Scientist: The target is a four-helix bundle copper-binding protein from a Euryarchaeota archaeon.

Target sequence: MNEAQRTDRENLIDRCIQDCRICHSVCVATLSHCLRMGGEHADERHIIALQDCADLCKLSEDALIRSSDMMERICRLCGDVCISCAESCESFKDDRSMALCAETCRTCADSCRKLSRASEAYGSRLTSFS

Starting nanobody, numbered sequentially along the chain: QVQLQESGGGLVQAGGSLRLSCVASGRTDATDNMVWFRQAPGKERKFVAAIILGATRYAESVKGRFTISRDNAKNTVHLQMNSLKPEDTAVYYCHSLDFDEGEFYWGKGTQVTVSS

Here is the predicted structure of the unmutated complex.
Amino acid sequence: MNEAQRTDRENLIDRCIQDCRICHSVCVATLSHCLRMGGEHADERHIIALQDCADLCKLSEDALIRSSDMMERICRLCGDVCISCAESCESFKDDRSMALCAETCRTCADSCRKLSRASEAYGSRLTSFS
Amino acid sequence: QVQLQESGGGLVQAGGSLRLSCVASGRTDATDNMVWFRQAPGKERKFVAAIILGATRYAESVKGRFTISRDNAKNTVHLQMNSLKPEDTAVYYCHSLDFDEGEFYWGKGTQVTVSS
């Protein structure tokens, strides 16, 4: 393979950056939507789940862009937070915005977990830092 | 305000194709962030496909069969649906997302029926 071609890992990182950026934006918009709806949509636990997901997605995007040594750990936590947020959104059966947010969060979680799982598949290499 | 109108639905045999369109009016950027959802009778609405922030997304159940595309000149987003299955029978809705205002706009839907 030529040096000019991107690696599978670089492609995973690029996809994860994009998914985190999208998820952050959707979670922030969904938070605004939920506050306008009131009632169950503005339940404190649900709002916190949306805010936590938005925050972790932005943190993950930034860490990935700068190639932080912490990026895989941050993305693992981001994946977990995204799943929790998706579950919270899925409890709303007739809200199209919640359905979008849930699917966006699950896609982002999948990207974050693929990045972490790729590291785990090559785990011995990661433990041999010089 | 943004108004959305879906079209292109209908009755088709399994294995066939349909092309849905969602025409937006009111703002020239209304198709920047667009999502297709569907709702089968007696079931919850489910995500189908989206163009959000320049990236396309698909539900696992439609990957490889459906393609979303945008025609900014006509303020229109299309959903090309190939290899249709009876499970794809639903009312299909398009949505526009305005991230700057936190506003969501919905169409009235178009029926897709896939017969065996």

Colleague: The structures and binding effects, however plausible, are all computed rather than measured.

Scientist: The nanobody's Ile52, in CDR2, rests against the target's Ile22. Which way does Ile52Arg shift predicted affinity?

Colleague: Downward, and the starting design remains our template. The variant has no reliable modelled placement, so its contacts are unknown. A long, charged side chain is probably a poor partner for the nonpolar Ile22.

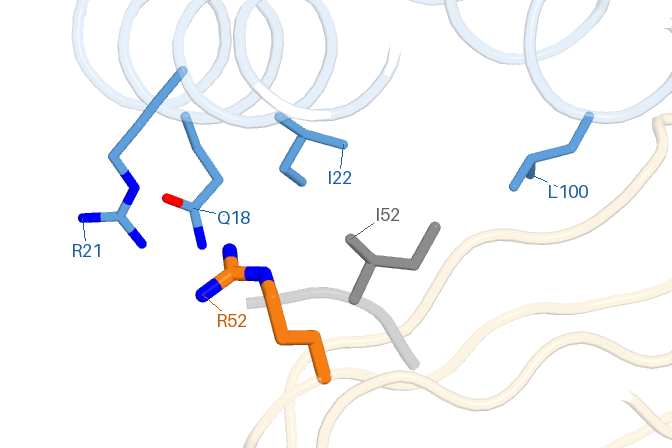
Ile52Arg laid onto the template's pose near the target's Gln18, Arg21, Ile22 and Leu100, with the old side chain gray, the new one orange and target residues blue. Each close-up shows one of several predicted models, with close polar atoms joined by dashes; a bond that most other predictions lack is treated as absent in the text.

Scientist: Phe99, in CDR3, lies across the target's Ser25, Val26 and Ala29. Would Phe99Tyr tighten or loosen the grip?

Colleague: Loosen it, by prediction, so Phe99 stays. The binding position becomes uncertain. Tyrosine adds only a hydroxyl, which may lack room or a hydrogen-bond partner on this largely nonpolar patch.

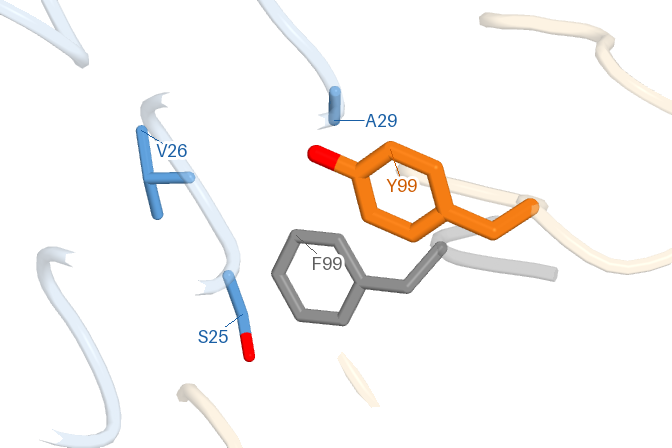
Phe99Tyr laid onto the template's pose, with the target's Ser25, Val26 and Ala29.

Scientist: His95, at the base of CDR3, only grazes the target's Arg96. Does the His95Gln variant show enhanced affinity over the template?

Colleague: Yes, predicted affinity is enhanced, and this becomes the template. Gln95 reaches the target's Leu100, which suggests that it sits against this helix better than histidine does.

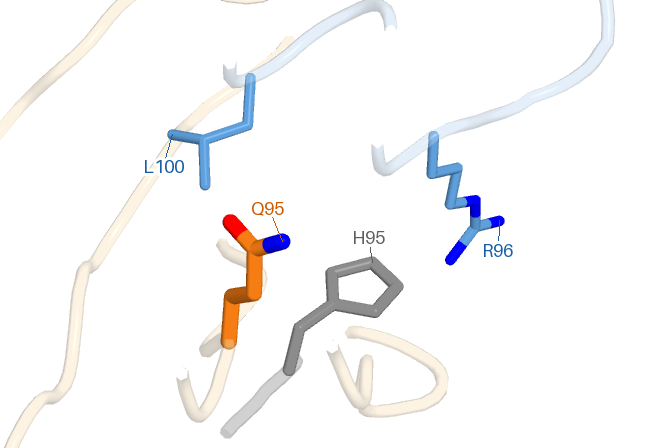
His95Gln, with the target's Arg96 and Leu100.

Scientist: Leu53, in CDR2, leans on the target's Arg21. Say whether Leu53Trp raises binding.

Colleague: It doesn't; it lowers predicted binding, and we keep leucine. No dependable arrangement emerges for the complex, so there are no contacts to explain the drop. The larger ring may be hard to accommodate in this template.

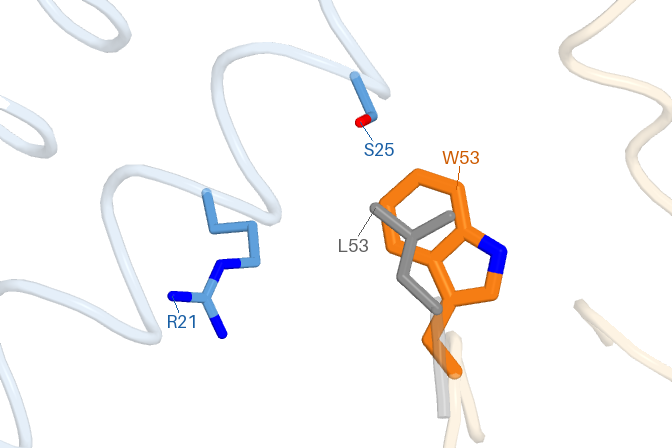
Leu53Trp, with the target's Arg21 and Ser25.

Scientist: The nanobody's Gln95 now touches the target's Leu100. Does Gln95Phe reduce how well it holds on?

Colleague: No, the predicted hold is about the same, so Gln95 stays. Phenylalanine also meets Leu100, while the nanobody's Phe47 picks up the target's Glu103 and its Arg57 picks up Thr107. Those extra contacts bring no clear benefit.

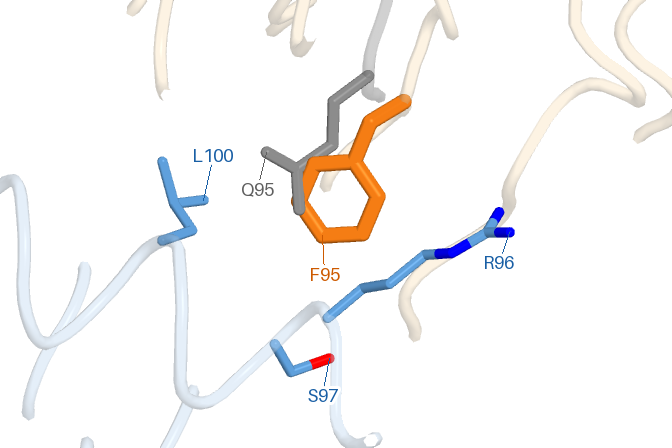
Gln95Phe, with the target's Arg96, Ser97 and Leu100.

Scientist: Val35, in CDR1, has no consistent contact with the target in this template. Predict the direction in which Val35Trp shifts affinity.

Colleague: Upward, by a large predicted margin, and we carry it forward. Trp35 touches both Val26 and Leu100 on the target, probably filling a nonpolar space between helices that valine is too short to span. The nanobody's other contacts shift too: Leu97 moves from Leu100 to Val26 and Ala29, Phe104 leaves Ala29, and Phe47 gains Glu103.

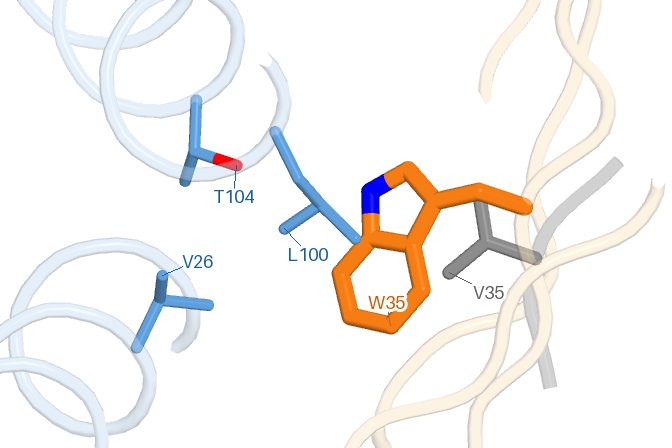
Val35Trp, with the target's Val26, Leu100 and Thr104.

Scientist: Arg57, in CDR2, forms a salt bridge with the target's Asp19 and a hydrogen bond with Gln18. It also lies against Arg15, despite their like charges. Would Arg57Leu tighten or loosen the grip?

Colleague: The prediction loosens it greatly, so Arg57 stays. Leucine merely brushes the target's Asp19 and Ile22 and can make neither polar bond. Those bonds apparently outweigh any repulsion from Arg15.

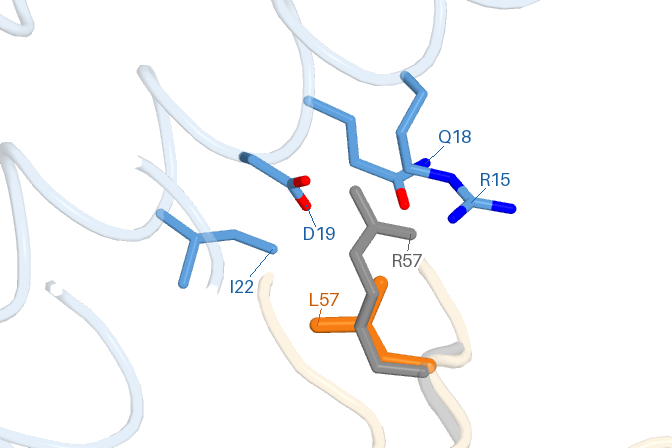
Arg57Leu, with the target's Arg15, Gln18, Asp19 and Ile22.

Scientist: Take that same arginine, bonded to Gln18 and Asp19. Does the Arg57Asn variant show enhanced affinity over the template?

Colleague: No, predicted affinity is sharply diminished, and the complex cannot be modelled with confidence. Asparagine can hydrogen-bond, but it is short and neutral. Together with leucine, it suggests that this site needs arginine's reach, its charge or both, so we keep Arg57.

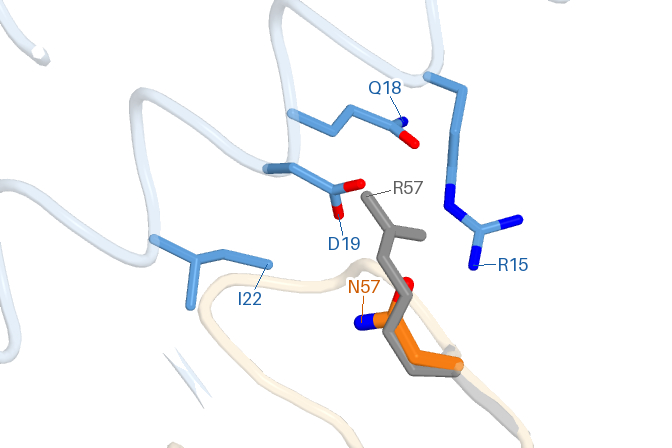
Arg57Asn laid onto the template's pose, with the target's Arg15, Gln18, Asp19 and Ile22.

Scientist: Trp35 spans the target's Val26 and Leu100. Say whether Trp35Met raises binding.

Colleague: It doesn't; predicted binding falls a long way, and the template is unchanged. Methionine keeps Leu100 but misses Val26. The nanobody's Arg57 also loses Arg15 and its hydrogen bond to Gln18, touching Thr107 instead. A slim, flexible chain seems unable to fill the space that the broad ring occupies.

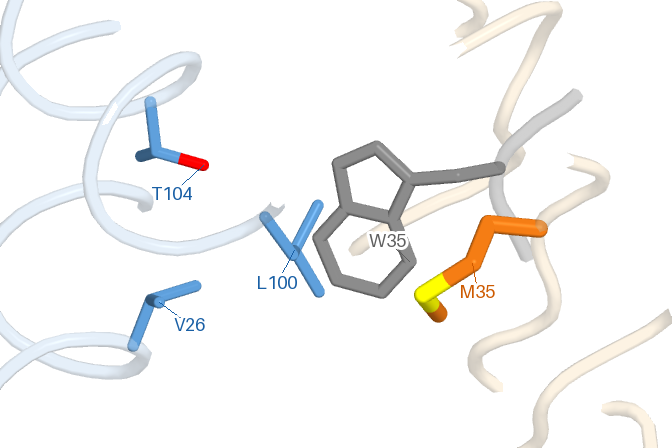
Trp35Met, with the target's Val26, Leu100 and Thr104.

Scientist: With Trp35 still touching Val26 and Leu100, does Trp35Phe reduce the hold on the target?

Colleague: Yes, the predicted hold is reduced, though less than with methionine, and tryptophan stays. Phe35 reaches only Leu100, and the nanobody's Leu97 loses the target's Ala29. Of the residues tried here, only tryptophan also reaches Val26, so size probably matters beyond having an aromatic ring.

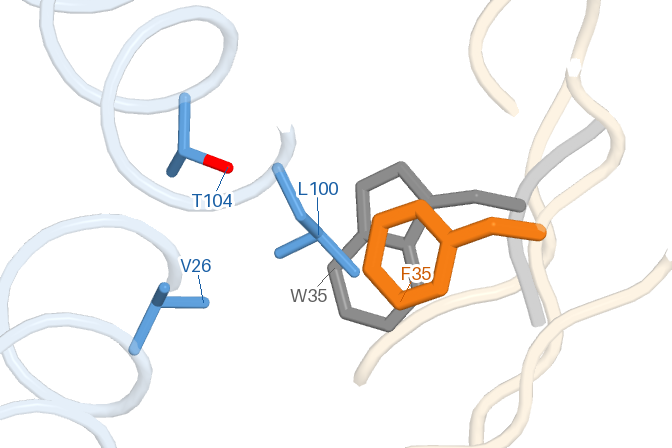
Trp35Phe, with the target's Val26, Leu100 and Thr104.

Scientist: Back to the nanobody's Gln95, against the target's Leu100. Which way does Gln95Leu shift affinity?

Colleague: Neither way; predicted affinity is essentially unchanged, so we keep glutamine. Leucine touches Leu100 as well. Glutamine, phenylalanine and leucine all make that contact and fare alike, which suggests that reaching it matters more than polarity.

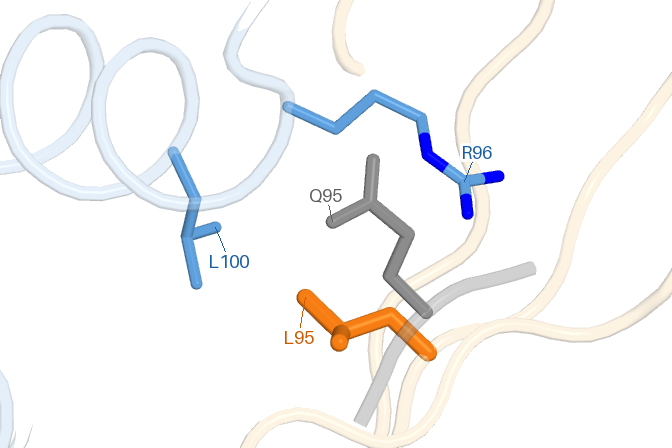
Gln95Leu, with the target's Arg96 and Leu100.

Scientist: In the present template, Leu53 contacts the target's Arg21 and Ile22. Would Leu53Trp tighten or loosen the grip here?

Colleague: Tighten it, by prediction, giving a new template. Trp53 keeps both contacts and extends to Ser25. Elsewhere, the nanobody's Phe37 gains the target's Ala99, and the backbone of its Gly107 hydrogen-bonds to Arg96. This same swap is unfavorable before Val35Trp, the only difference between the two templates. Trp35 may seat the nanobody so that the second ring can lie along the helix.

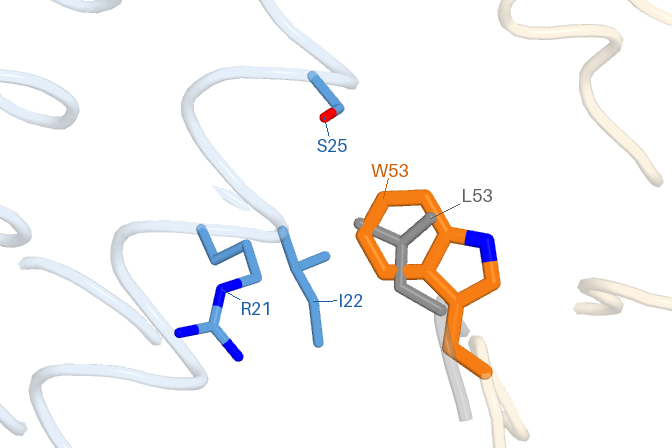
Leu53Trp, with the target's Arg21, Ile22 and Ser25.

Scientist: Phe99 now rests on the target's Ser25 and Val26. Does the Phe99Tyr variant show enhanced affinity over this template?

Colleague: No, predicted affinity is greatly diminished, and again the placement is unreliable. We keep phenylalanine. Tyrosine fares worse in both backgrounds, which supports the idea that its hydroxyl is poorly accommodated.

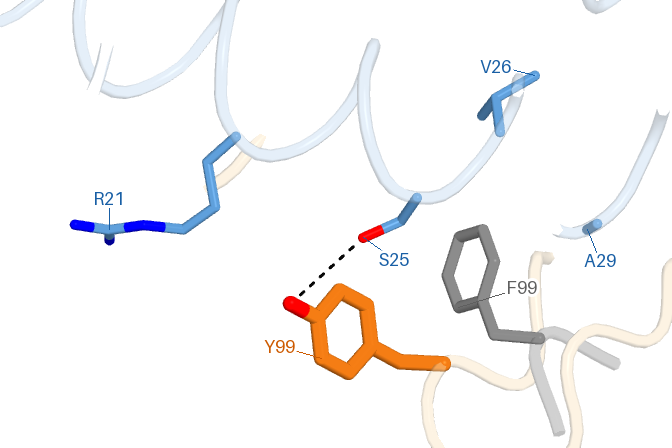
Phe99Tyr, with the target's Arg21, Ser25, Val26 and Ala29.

Scientist: Leu97, in CDR3, touches the target's Val26 and Ala29. Say whether Leu97Ile raises binding.

Colleague: It does in the prediction, and Ile97 joins the template. It keeps Val26 and trades Ala29 for Leu100, while the nanobody's Phe99 takes up Ala29. The backbone bond from its Gly107 to the target's Arg96 is lost. The two side chains are the same size, so isoleucine's earlier branch probably fits better between Val26 and Leu100.

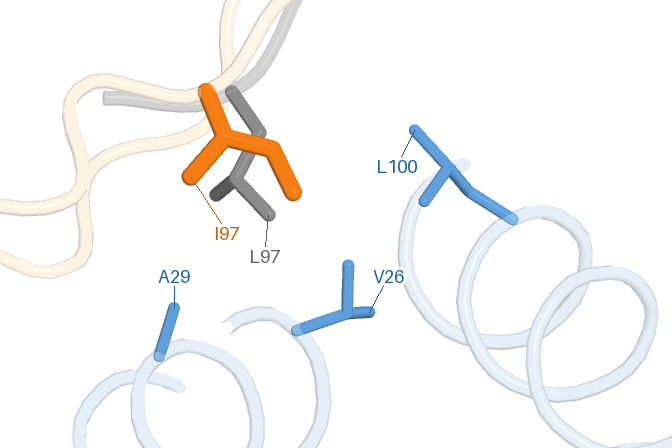
Leu97Ile, with the target's Val26, Ala29 and Leu100.

Scientist: Phe99 is back across the target's Ser25, Val26 and Ala29. Does Phe99Met reduce the hold?

Colleague: Yes, the predicted hold is reduced, so Phe99 stays. Methionine keeps Ser25 but shifts to Ile22, leaving Val26 and Ala29. The nanobody's Asn33 and Trp35 gain Ile22, and its Glu44 settles against Lys93. However, Ile97 loses Leu100, and the backbones of Glu101 and Gly102 lose their hydrogen bonds to the target's Arg36. A flat, wholly nonpolar ring may help keep CDR3 in place.

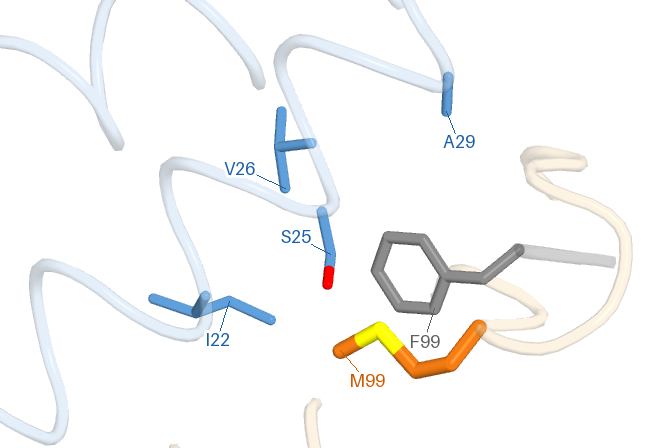
Phe99Met, with the target's Ile22, Ser25, Val26 and Ala29.

Scientist: Phe104, in CDR3, nestles among the target's Ala29, Thr30, His33, Ser97 and Leu100. Predict the direction in which Phe104Val shifts affinity.

Colleague: Steeply downward in the prediction, so we keep Phe104. The variant has no trustworthy modelled position. Valine is nonpolar too, but is probably too small to span the neighboring helices as the ring does.

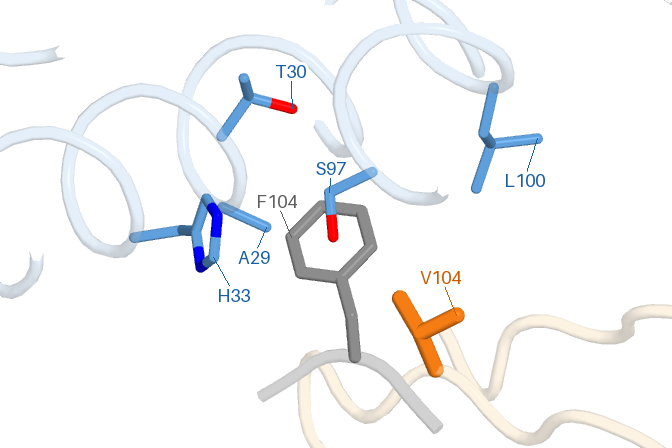
Phe104Val, with the target's Ala29, Thr30, His33, Ser97 and Leu100.

Scientist: Which design comes out best overall?

Colleague: The one carrying Val35Trp, Leu53Trp, His95Gln and Leu97Ile. It is predicted to bind far better than the start, with a confidently modelled interface.

Final sequence: QVQLQESGGGLVQAGGSLRLSCVASGRTDATDNMWWFRQAPGKERKFVAAIIWGATRYAESVKGRFTISRDNAKNTVHLQMNSLKPEDTAVYYCQSIDFDEGEFYWGKGTQVTVSS

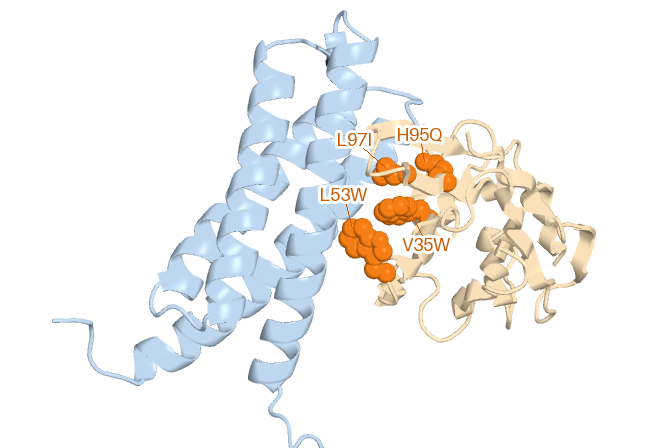
The whole final complex, with the target pale blue, the nanobody pale orange and side chains that differ from the start as orange spheres.

Scientist: So what does this target want from a binder?

Colleague: The predictions favor close nonpolar coverage of the target's Val26, Ala29 and Leu100. On the nanobody, that means a broad tryptophan at 35, a branched isoleucine at 97 and phenylalanines at 99 and 104. Along the target's Arg21, Ile22 and Ser25, they favor Ile52 and Trp53, the latter only with Trp35 present.

Around that core, they favor a long, positive Arg57 to engage the target's Gln18 and Asp19. The final model also has a salt bridge from the nanobody's Glu44 to Lys93 and CDR3 backbone bonds to Arg36, though no swap tests those directly. Position 95 is tolerant: phenylalanine and leucine each match glutamine, which in the final model hydrogen-bonds to the backbone of the target's Arg96.

The predictions argue against arginine at 52, histidine at 95, tyrosine or methionine at 99, smaller side chains at 35 or 104, and shorter, neutral ones at 57.